Antibody variants against the molybdopterin synthase sulfur carrier subunit

The target was the molybdopterin synthase sulfur carrier subunit from Micrococcales: MITVRLFAAAADVVGTKQLELHADTVADVVTQLSDARTSADVISRCSFLVDGARATEQTALQPGATVDVLPPFAGG

The starting antibody Fv, numbered sequentially along each chain, was: VH: EVQLVQSGAEVKKPGASVKVSCKASGYTFDDYGMHWVRQAPGQGLEWIGGIFPVVGHTIYRRKFQGRVTMTADTSTSTVYMELSSLRSEDTAVYYCARDNGRPLDYWGQGTLVTVSS VL: DVQVTQSPSSLSASVGDRVTITCRSSQSVTDKNGYNRLSWYLHKPGKAPQLLIYEASNRASGVPDRFSGSGSGTDFTLTISSLQPEDFATYYCMQGVNTIGTFGQGTKVEIK

Modelled complex:
Amino acid sequence: MITVRLFAAAADVVGTKQLELHADTVADVVTQLSDARTSADVISRCSFLVDGARATEQTALQPGATVDVLPPFAGG
Amino acid sequence: EVQLVQSGAEVKKPGASVKVSCKASGYTFDDYGMHWVRQAPGQGLEWIGGIFPVVGHTIYRRKFQGRVTMTADTSTSTVYMELSSLRSEDTAVYYCARDNGRPLDYWGQGTLVTVSS
Amino acid sequence: DVQVTQSPSSLSASVGDRVTITCRSSQSVTDKNGYNRLSWYLHKPGKAPQLLIYEASNRASGVPDRFSGSGSGTDFTLTISSLQPEDFATYYCMQGVNTIGTFGQGTKVEIK
Repeated sequence: MITVRLFAAAADVVGTKQLELHADTVADVVTQLSDARTSADVISRCSFLVDGARATEQTALQPGATVDVLPPFAGG
Repeated sequence: EVQLVQSGAEVKKPGASVKVSCKASGYTFDDYGMHWVRQAPGQGLEWIGGIFPVVGHTIYRRKFQGRVTMTADTSTSTVYMELSSLRSEDTAVYYCARDNGRPLDYWGQGTLVTVSS
Repeated sequence: DVQVTQSPSSLSASVGDRVTITCRSSQSVTDKNGYNRLSWYLHKPGKAPQLLIYEASNRASGVPDRFSGSGSGTDFTLTISSLQPEDFATYYCMQGVNTIGTFGQGTKVEIK
């Protein structure tokens, strides 16, 4: 179980500031957050932290990890 | 109504440090980032860096790396920028600006920092 | 580092004129998903800067229709279709690709 925190426009398009997900990689999180056309557009522009460290879509997730979904300019 | 209110003007000597505050209101502070931009006399705007307060994530322009520190106090909805080892070239108006994921949408009123001997 | 150059550095215009300002980056500011990380700001002395355009072509909330942006990759344009008295200011483009922000040097629009 992965905790996902969403900020600014990412939270707006997904409709929540926090979710719990089952995911093995950051890419799995991106896929699950991108189920609508408008959310896919915004989420594709975001960057990610895993437990506070910069991550890529290939980054593996351990159970209990926190993924922060940050808007493009501030987070990368 | 979104407002960013900055601390007052500062006069500093070379080698000193300055810490400028930016108090936010009218929105959920924890949901947004904050950036700092300056303008020296006769010059254009220069981006310094930014912070996402809730996660403590910071990014600084390389030129300022090692001299700038950005911090936040979520209990007071305030962001701080501290610039050390001041030089006369650091004389500028310093602005905070909110990052909403679609560049900098709201700006503070600016803080004049003067560095003179 | 991405360099950003505006043209012209200054211009003189009358109320009602169509004004065009260009912004050129040294590298593409289009990200891997096709979004242009380019914004435009208006700045008057003694006032805070104001966001006009984000992602090259989207008008920010409350910005009048006379402001428009276009372009992609390395070449971008801000257009003011009919200049108003309140539009005399300095205009800046800013790129934000790869999380590091860079402003152009500015374009001062003065009354003729």

All structures and effects here were computed rather than measured, with each outcome drawn from a comparison of predicted interfaces.

1. The first candidate combined heavy-chain P to W at position 103, in CDR-H3, with light-chain T to G at position 99, in CDR-L3. The starting design could not be placed reliably on the target, so the old residues' contacts were unknown. The pair was predicted to boost binding and became the incumbent. W103 only grazed target A74 and G76, and G99 grazed target F73. Such faint contacts did not explain the gain, and neither replacement could be credited alone.

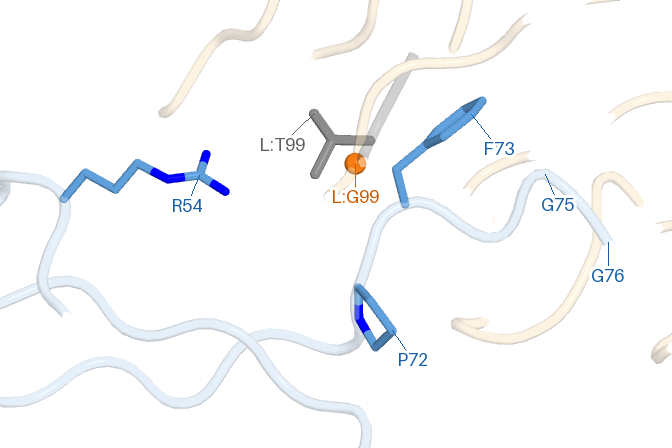
Light-chain T to G at position 99, with the old side chain in gray, the new residue in orange and target R54, P72, F73, G75 and G76 in blue. Each close-up shows one of several predicted models, with close polar atoms joined by dashes; only those that persist from model to model count as bonds in the text.

2. Next came heavy-chain H to Y at position 57, in CDR-H2, where the histidine rested against target L49. Predicted binding was essentially unchanged, and the incumbent stayed. The tyrosine kept the L49 contact and added a hydrogen bond to target R54, which suggested that either ring could cover the leucine and that the extra bond was worth little.

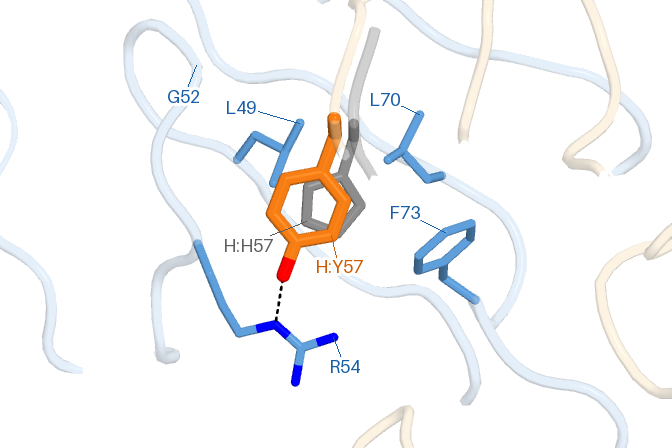
Heavy-chain H to Y at position 57, shown with target L49, R54, L70 and F73.

3. Heavy-chain V to P at position 54 changed a CDR-H2 residue that lay against target F7. This was predicted to boost binding greatly, and the candidate took over as incumbent. Proline lay against the same phenylalanine, so no new partner accounted for the gain. Its ring restricts the backbone and may have held the loop in a shape suited to F7.

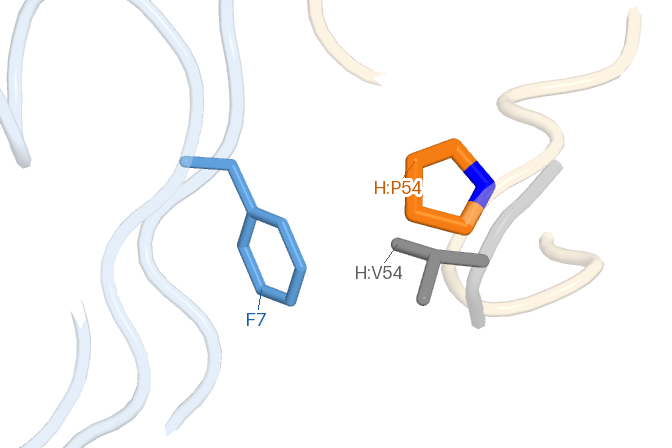
Heavy-chain V to P at position 54, shown with target F7.

4. One residue along, heavy-chain V to T at position 55 replaced a valine that touched target F7 and L70. The replacement was predicted to diminish binding sharply and was dropped. Threonine still met F7 but touched target L49 in place of L70. It is about the size of valine, with a hydroxyl where valine has a methyl, so the likely cost was putting a polar group on a hydrophobic patch.

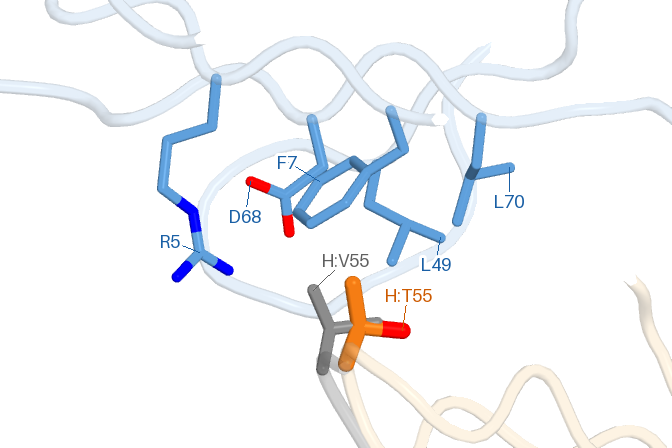
Heavy-chain V to T at position 55, shown with target F7, L49 and L70.

5. Heavy-chain P to M at position 54 exchanged the proline sitting on target F7 for a long, flexible side chain. Predicted binding was greatly diminished, so proline remained. The complex no longer had a dependable modelled arrangement from which to read contacts. Since valine and methionine are both hydrophobic, proline's advantage over them probably came from its compact, constrained shape.

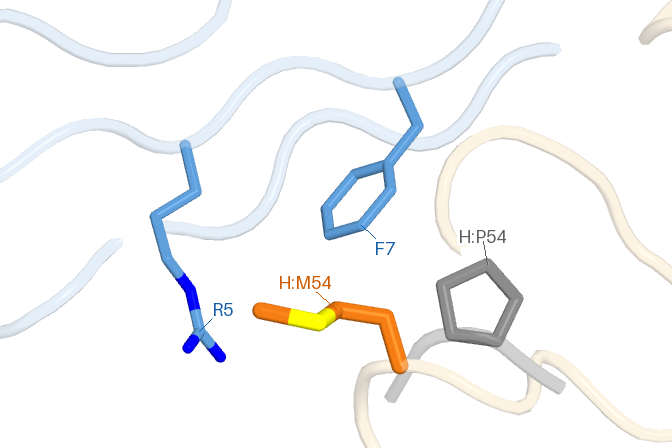
Heavy-chain P to M at position 54, shown with target R5 and F7.

6. This candidate paired heavy-chain H to R at position 57 with light-chain K to S at position 32, in CDR-L1. In the incumbent, the histidine touched target L49, R54 and L70, while the lysine formed a salt bridge with target E57 and a hydrogen bond to the backbone of target S44. Together the replacements were predicted to diminish binding severely, and neither was kept. The antibody's placement became uncertain. Arginine may have been repelled by target R54, and serine could not supply the salt bridge, but the two effects could not be separated.

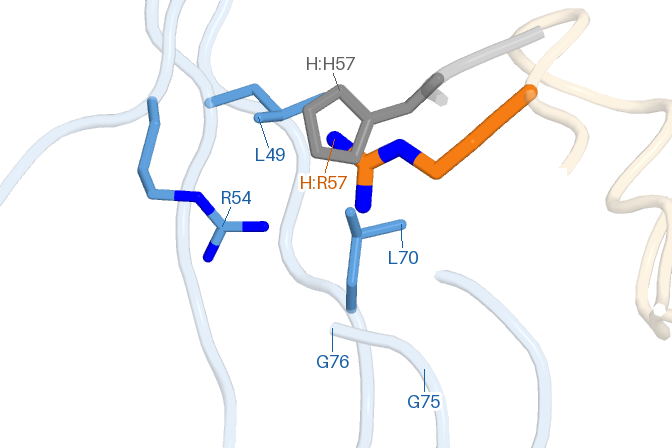
Heavy-chain H to R at position 57, shown with target L49, R54 and L70.

7. Two heavy-chain replacements came together: G to S at position 33, in CDR-H1, and R to K at position 102, in CDR-H3. The glycine had no consistent target contact, and the arginine lay against target R45 despite their shared positive charge. A boost in binding was predicted, and both entered the incumbent. S33 now touched target F73, while K102 stayed near R45 without pressing on it. Added packing, eased repulsion or both could have been responsible.

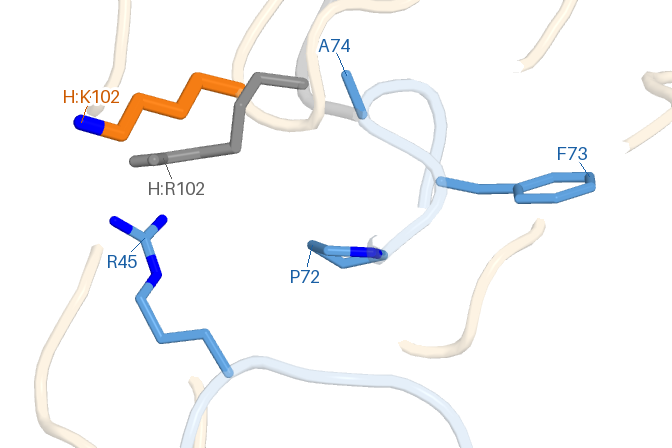
Heavy-chain R to K at position 102, shown with target R45, P72, F73 and A74.

8. Heavy-chain H to Y at position 57 was tried on this newer background, where the histidine touched target L49, R54, L70 and F73. The replacement left predicted binding about level, and histidine was retained. Tyrosine touched the same residues except F73, again suggesting that either flat ring suited this surface.

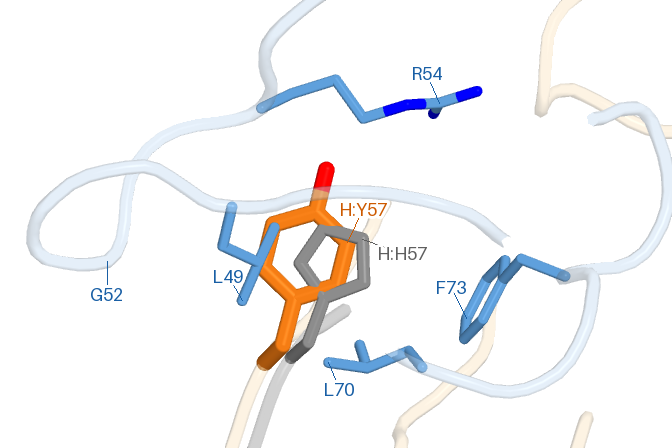
Heavy-chain H to Y at position 57, shown with target L49, G52, R54, L70 and F73.

9. Light-chain R to Y at position 37, in CDR-L1, was combined with light-chain G to Y at position 101, in CDR-L3. The arginine had hydrogen-bonded to the backbone of target F73, and the glycine had just brushed target G75. The combination was predicted to diminish binding heavily and was set aside. Neither tyrosine found a lasting contact, and the antibody shifted on the target. Heavy-chain S33 lost target F73, and heavy-chain V55 and H57 lost target L70. There may have been too little room for the added rings beside the target's C-terminal tail.

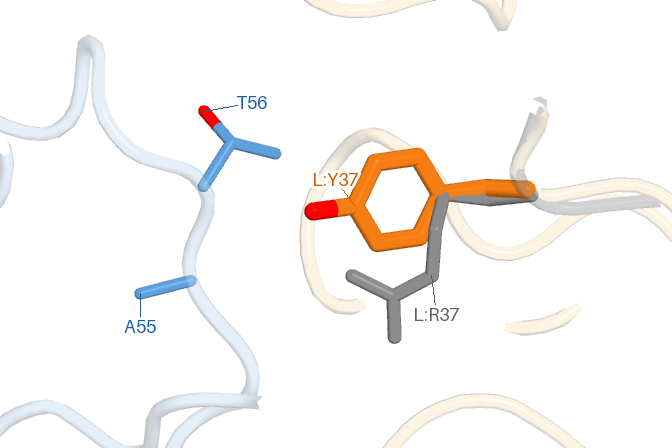
Light-chain R to Y at position 37, with the old binder overlaid on the new pose and target A55 and T56 drawn.

10. Heavy-chain H to V at position 35, in CDR-H1, accompanied light-chain K to L at position 32. The histidine had rested on target F73, and the lysine had engaged target E57 and the backbone of target S44. Binding was predicted to diminish, so the incumbent held. Neither new residue kept a regular contact with the target, and heavy-chain H57 came away from target R54. Valine was probably too short to reach F73, and leucine lacked lysine's polar end, though their shares of the loss were unknown.

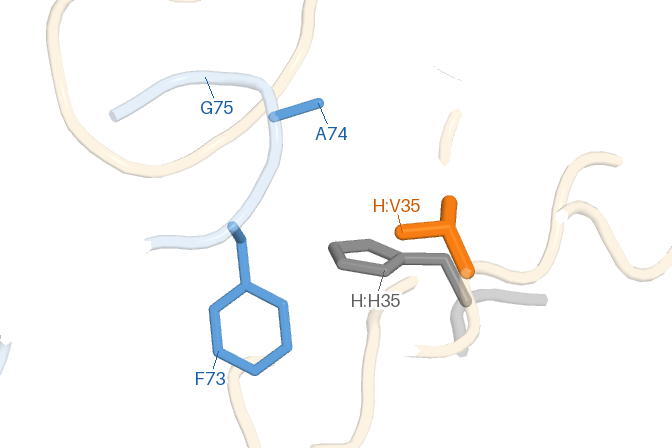
Heavy-chain H to V at position 35, shown with target F73, A74 and G75.

11. Heavy-chain W to P at position 103 put the starting residue back in place of a tryptophan that only skimmed target A74. The change was predicted to boost binding and was carried forward. Proline settled against target G75, heavy-chain framework W47 met target A74, and light-chain Y35 gained packing and a hydrogen bond with target S44. In exchange, heavy-chain V55 lost target L70, and light-chain K32 and R37 lost their bonds to the backbones of target S44 and F73, respectively. The smaller residue plausibly let the tail seat better. This also hinted that light-chain G99 had driven the first candidate's gain, although the background had since changed.

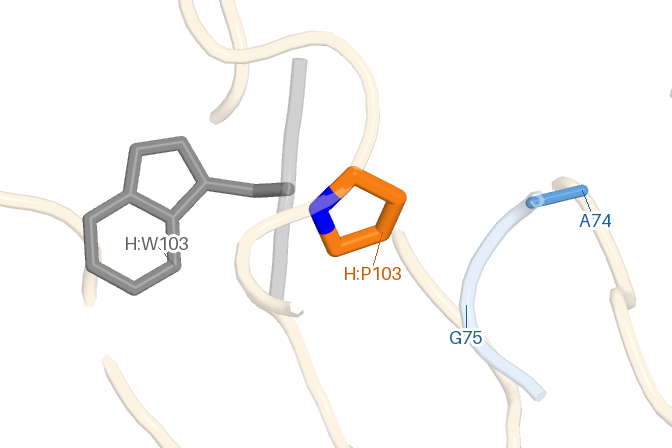
Heavy-chain W to P at position 103, shown with target A74 and G75.

12. Heavy-chain H to E at position 57 was joined by light-chain K to N at position 32. By then the histidine touched target L49, L70 and F73, while the lysine made only glancing contact with target Q58. This pairing was predicted to diminish binding and was not adopted. The glutamate touched target L49 and R54 and formed a salt bridge with the latter, heavy-chain V55 regained target L70, and N32 had no stable partner. The salt bridge may not have repaid the loss of a ring against L70 and F73, but the light-chain replacement could also have contributed.

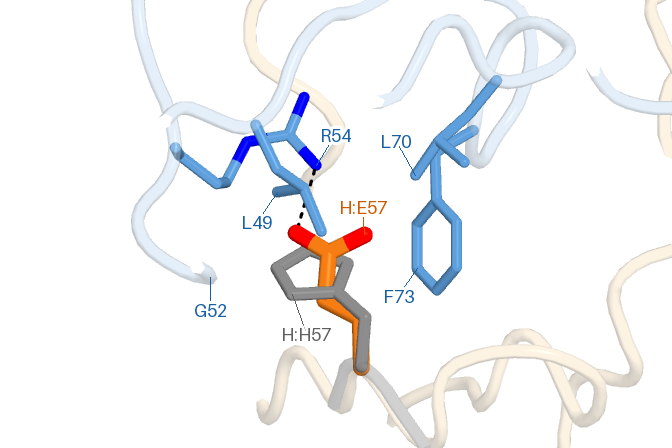
Heavy-chain H to E at position 57, shown with target L49, R54, L70 and F73.

13. Another candidate carried heavy-chain F to R at position 52, in CDR-H2, and light-chain G to L at position 101. The phenylalanine had covered target F7, L70 and P71, and the glycine had scarcely reached target A74. Predicted binding diminished steeply, leaving the incumbent in place. R52 touched target L70 and F73 and hydrogen-bonded to the P71 backbone, but left F7. Light-chain L101 and heavy-chain D99 and P103 now pressed on A74, while heavy-chain W47 lost it, heavy-chain H57 lost F73, and light-chain Y35 lost its bond to target S44. Charge on the hydrophobic patch and crowding at the tail were both plausible causes.

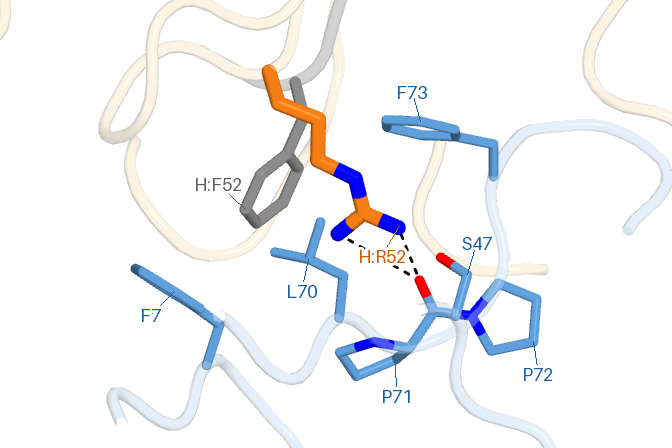
Heavy-chain F to R at position 52, shown with target F7, L70, P71 and F73.

14. In CDR-H1, heavy-chain S to M at position 33 came with heavy-chain H to F at position 35. Both old residues touched target F73, and the histidine also touched target A74. The two were predicted to diminish binding greatly and were discarded. M33 kept F73, F35 met target G75 instead, and the antibody moved. Heavy-chain F52 and D99 picked up contacts on the tail, but heavy-chain W47, F52 and H57 lost target A74, P71 and F73, respectively. The added bulk probably changed how the tail fitted.

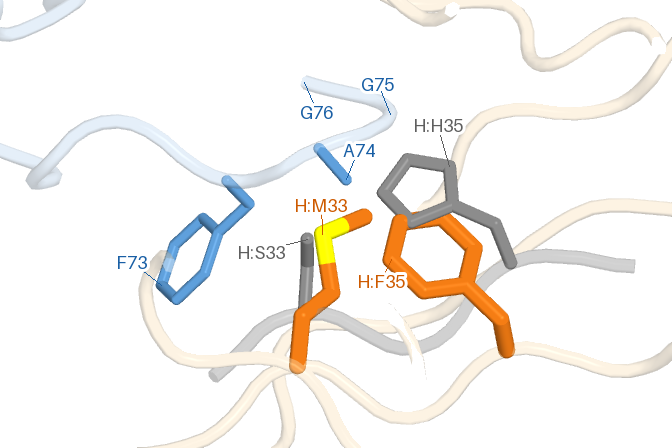
Heavy-chain S to M at position 33 and H to F at position 35, shown with target F73, A74, G75 and G76.

15. Light-chain E to K at position 55, in CDR-L2, reversed the charge of a glutamate that lay against target R45 and formed a salt bridge with it. The reversal was predicted to diminish binding strongly, and glutamate stayed. Lysine put a positive charge near R45. Light-chain Y35 lost target S44 and light-chain R37 lost its bond to the R45 backbone, although light-chain N33 gained a bond to S44. Turning attraction into repulsion was the likeliest explanation.

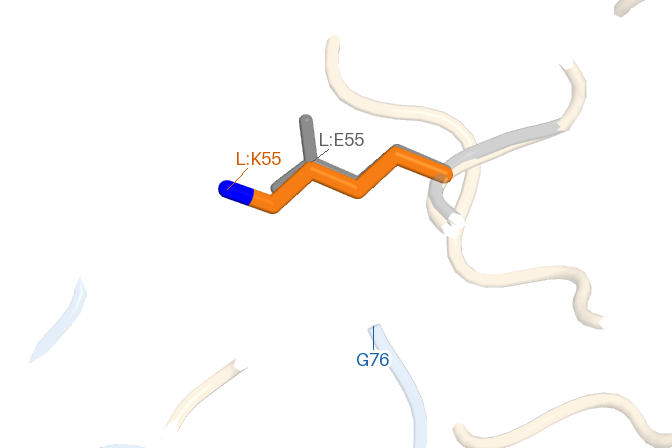
Light-chain E to K at position 55, with the old binder overlaid on the new pose and target G76 drawn.

The best design overall was candidate 11, predicted to bind far better than the start and modelled with a confident interface. It carried heavy-chain S33, P54 and K102 and light-chain G99, with heavy-chain position 103 back at proline.

Its sequence was: VH: EVQLVQSGAEVKKPGASVKVSCKASGYTFDDYSMHWVRQAPGQGLEWIGGIFPPVGHTIYRRKFQGRVTMTADTSTSTVYMELSSLRSEDTAVYYCARDNGKPLDYWGQGTLVTVSS VL: DVQVTQSPSSLSASVGDRVTITCRSSQSVTDKNGYNRLSWYLHKPGKAPQLLIYEASNRASGVPDRFSGSGSGTDFTLTISSLQPEDFATYYCMQGVNGIGTFGQGTKVEIK

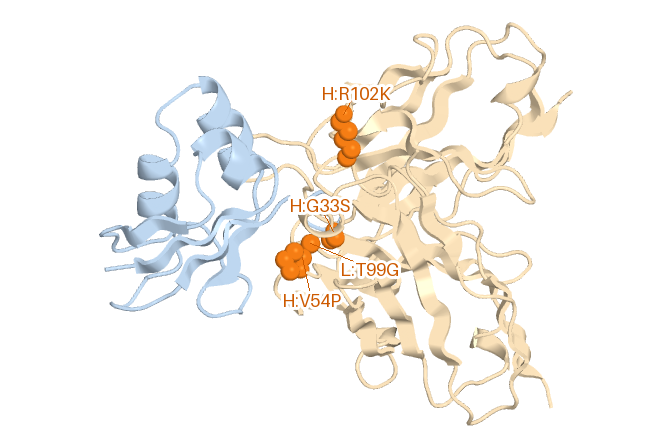
The whole final complex, with the target in pale blue, the binder in pale orange and the side chains that differ from the start as orange spheres.

The predictions favored a largely nonpolar CDR-H2 over target F7, L49 and L70: aromatic heavy-chain F52, rigid P54, hydrophobic V55 and a ring at position 57, either histidine or tyrosine. Along the target's tail, heavy-chain S33, H35 and I59 met F73, heavy-chain W47 met A74, and compact heavy-chain P103 met G75. Heavy-chain D99 and light-chain R37 and G96 hydrogen-bonded to the tail's backbone. At target R45, the predictions favored the negative charge of light-chain E55, with polar light-chain N33, Y35 and R37 bonding to the S44 and R45 stretch.

The clearest things to avoid, going by single replacements, were a polar side chain at heavy-chain 55, a long flexible one at heavy-chain 54, a bulky one at heavy-chain 103 and a positive one at light-chain 55. Less directly, paired replacements argued against charge at heavy-chain 52 or 57 and against extra bulk around the tail at heavy-chain 33 and 35 or light-chain 101.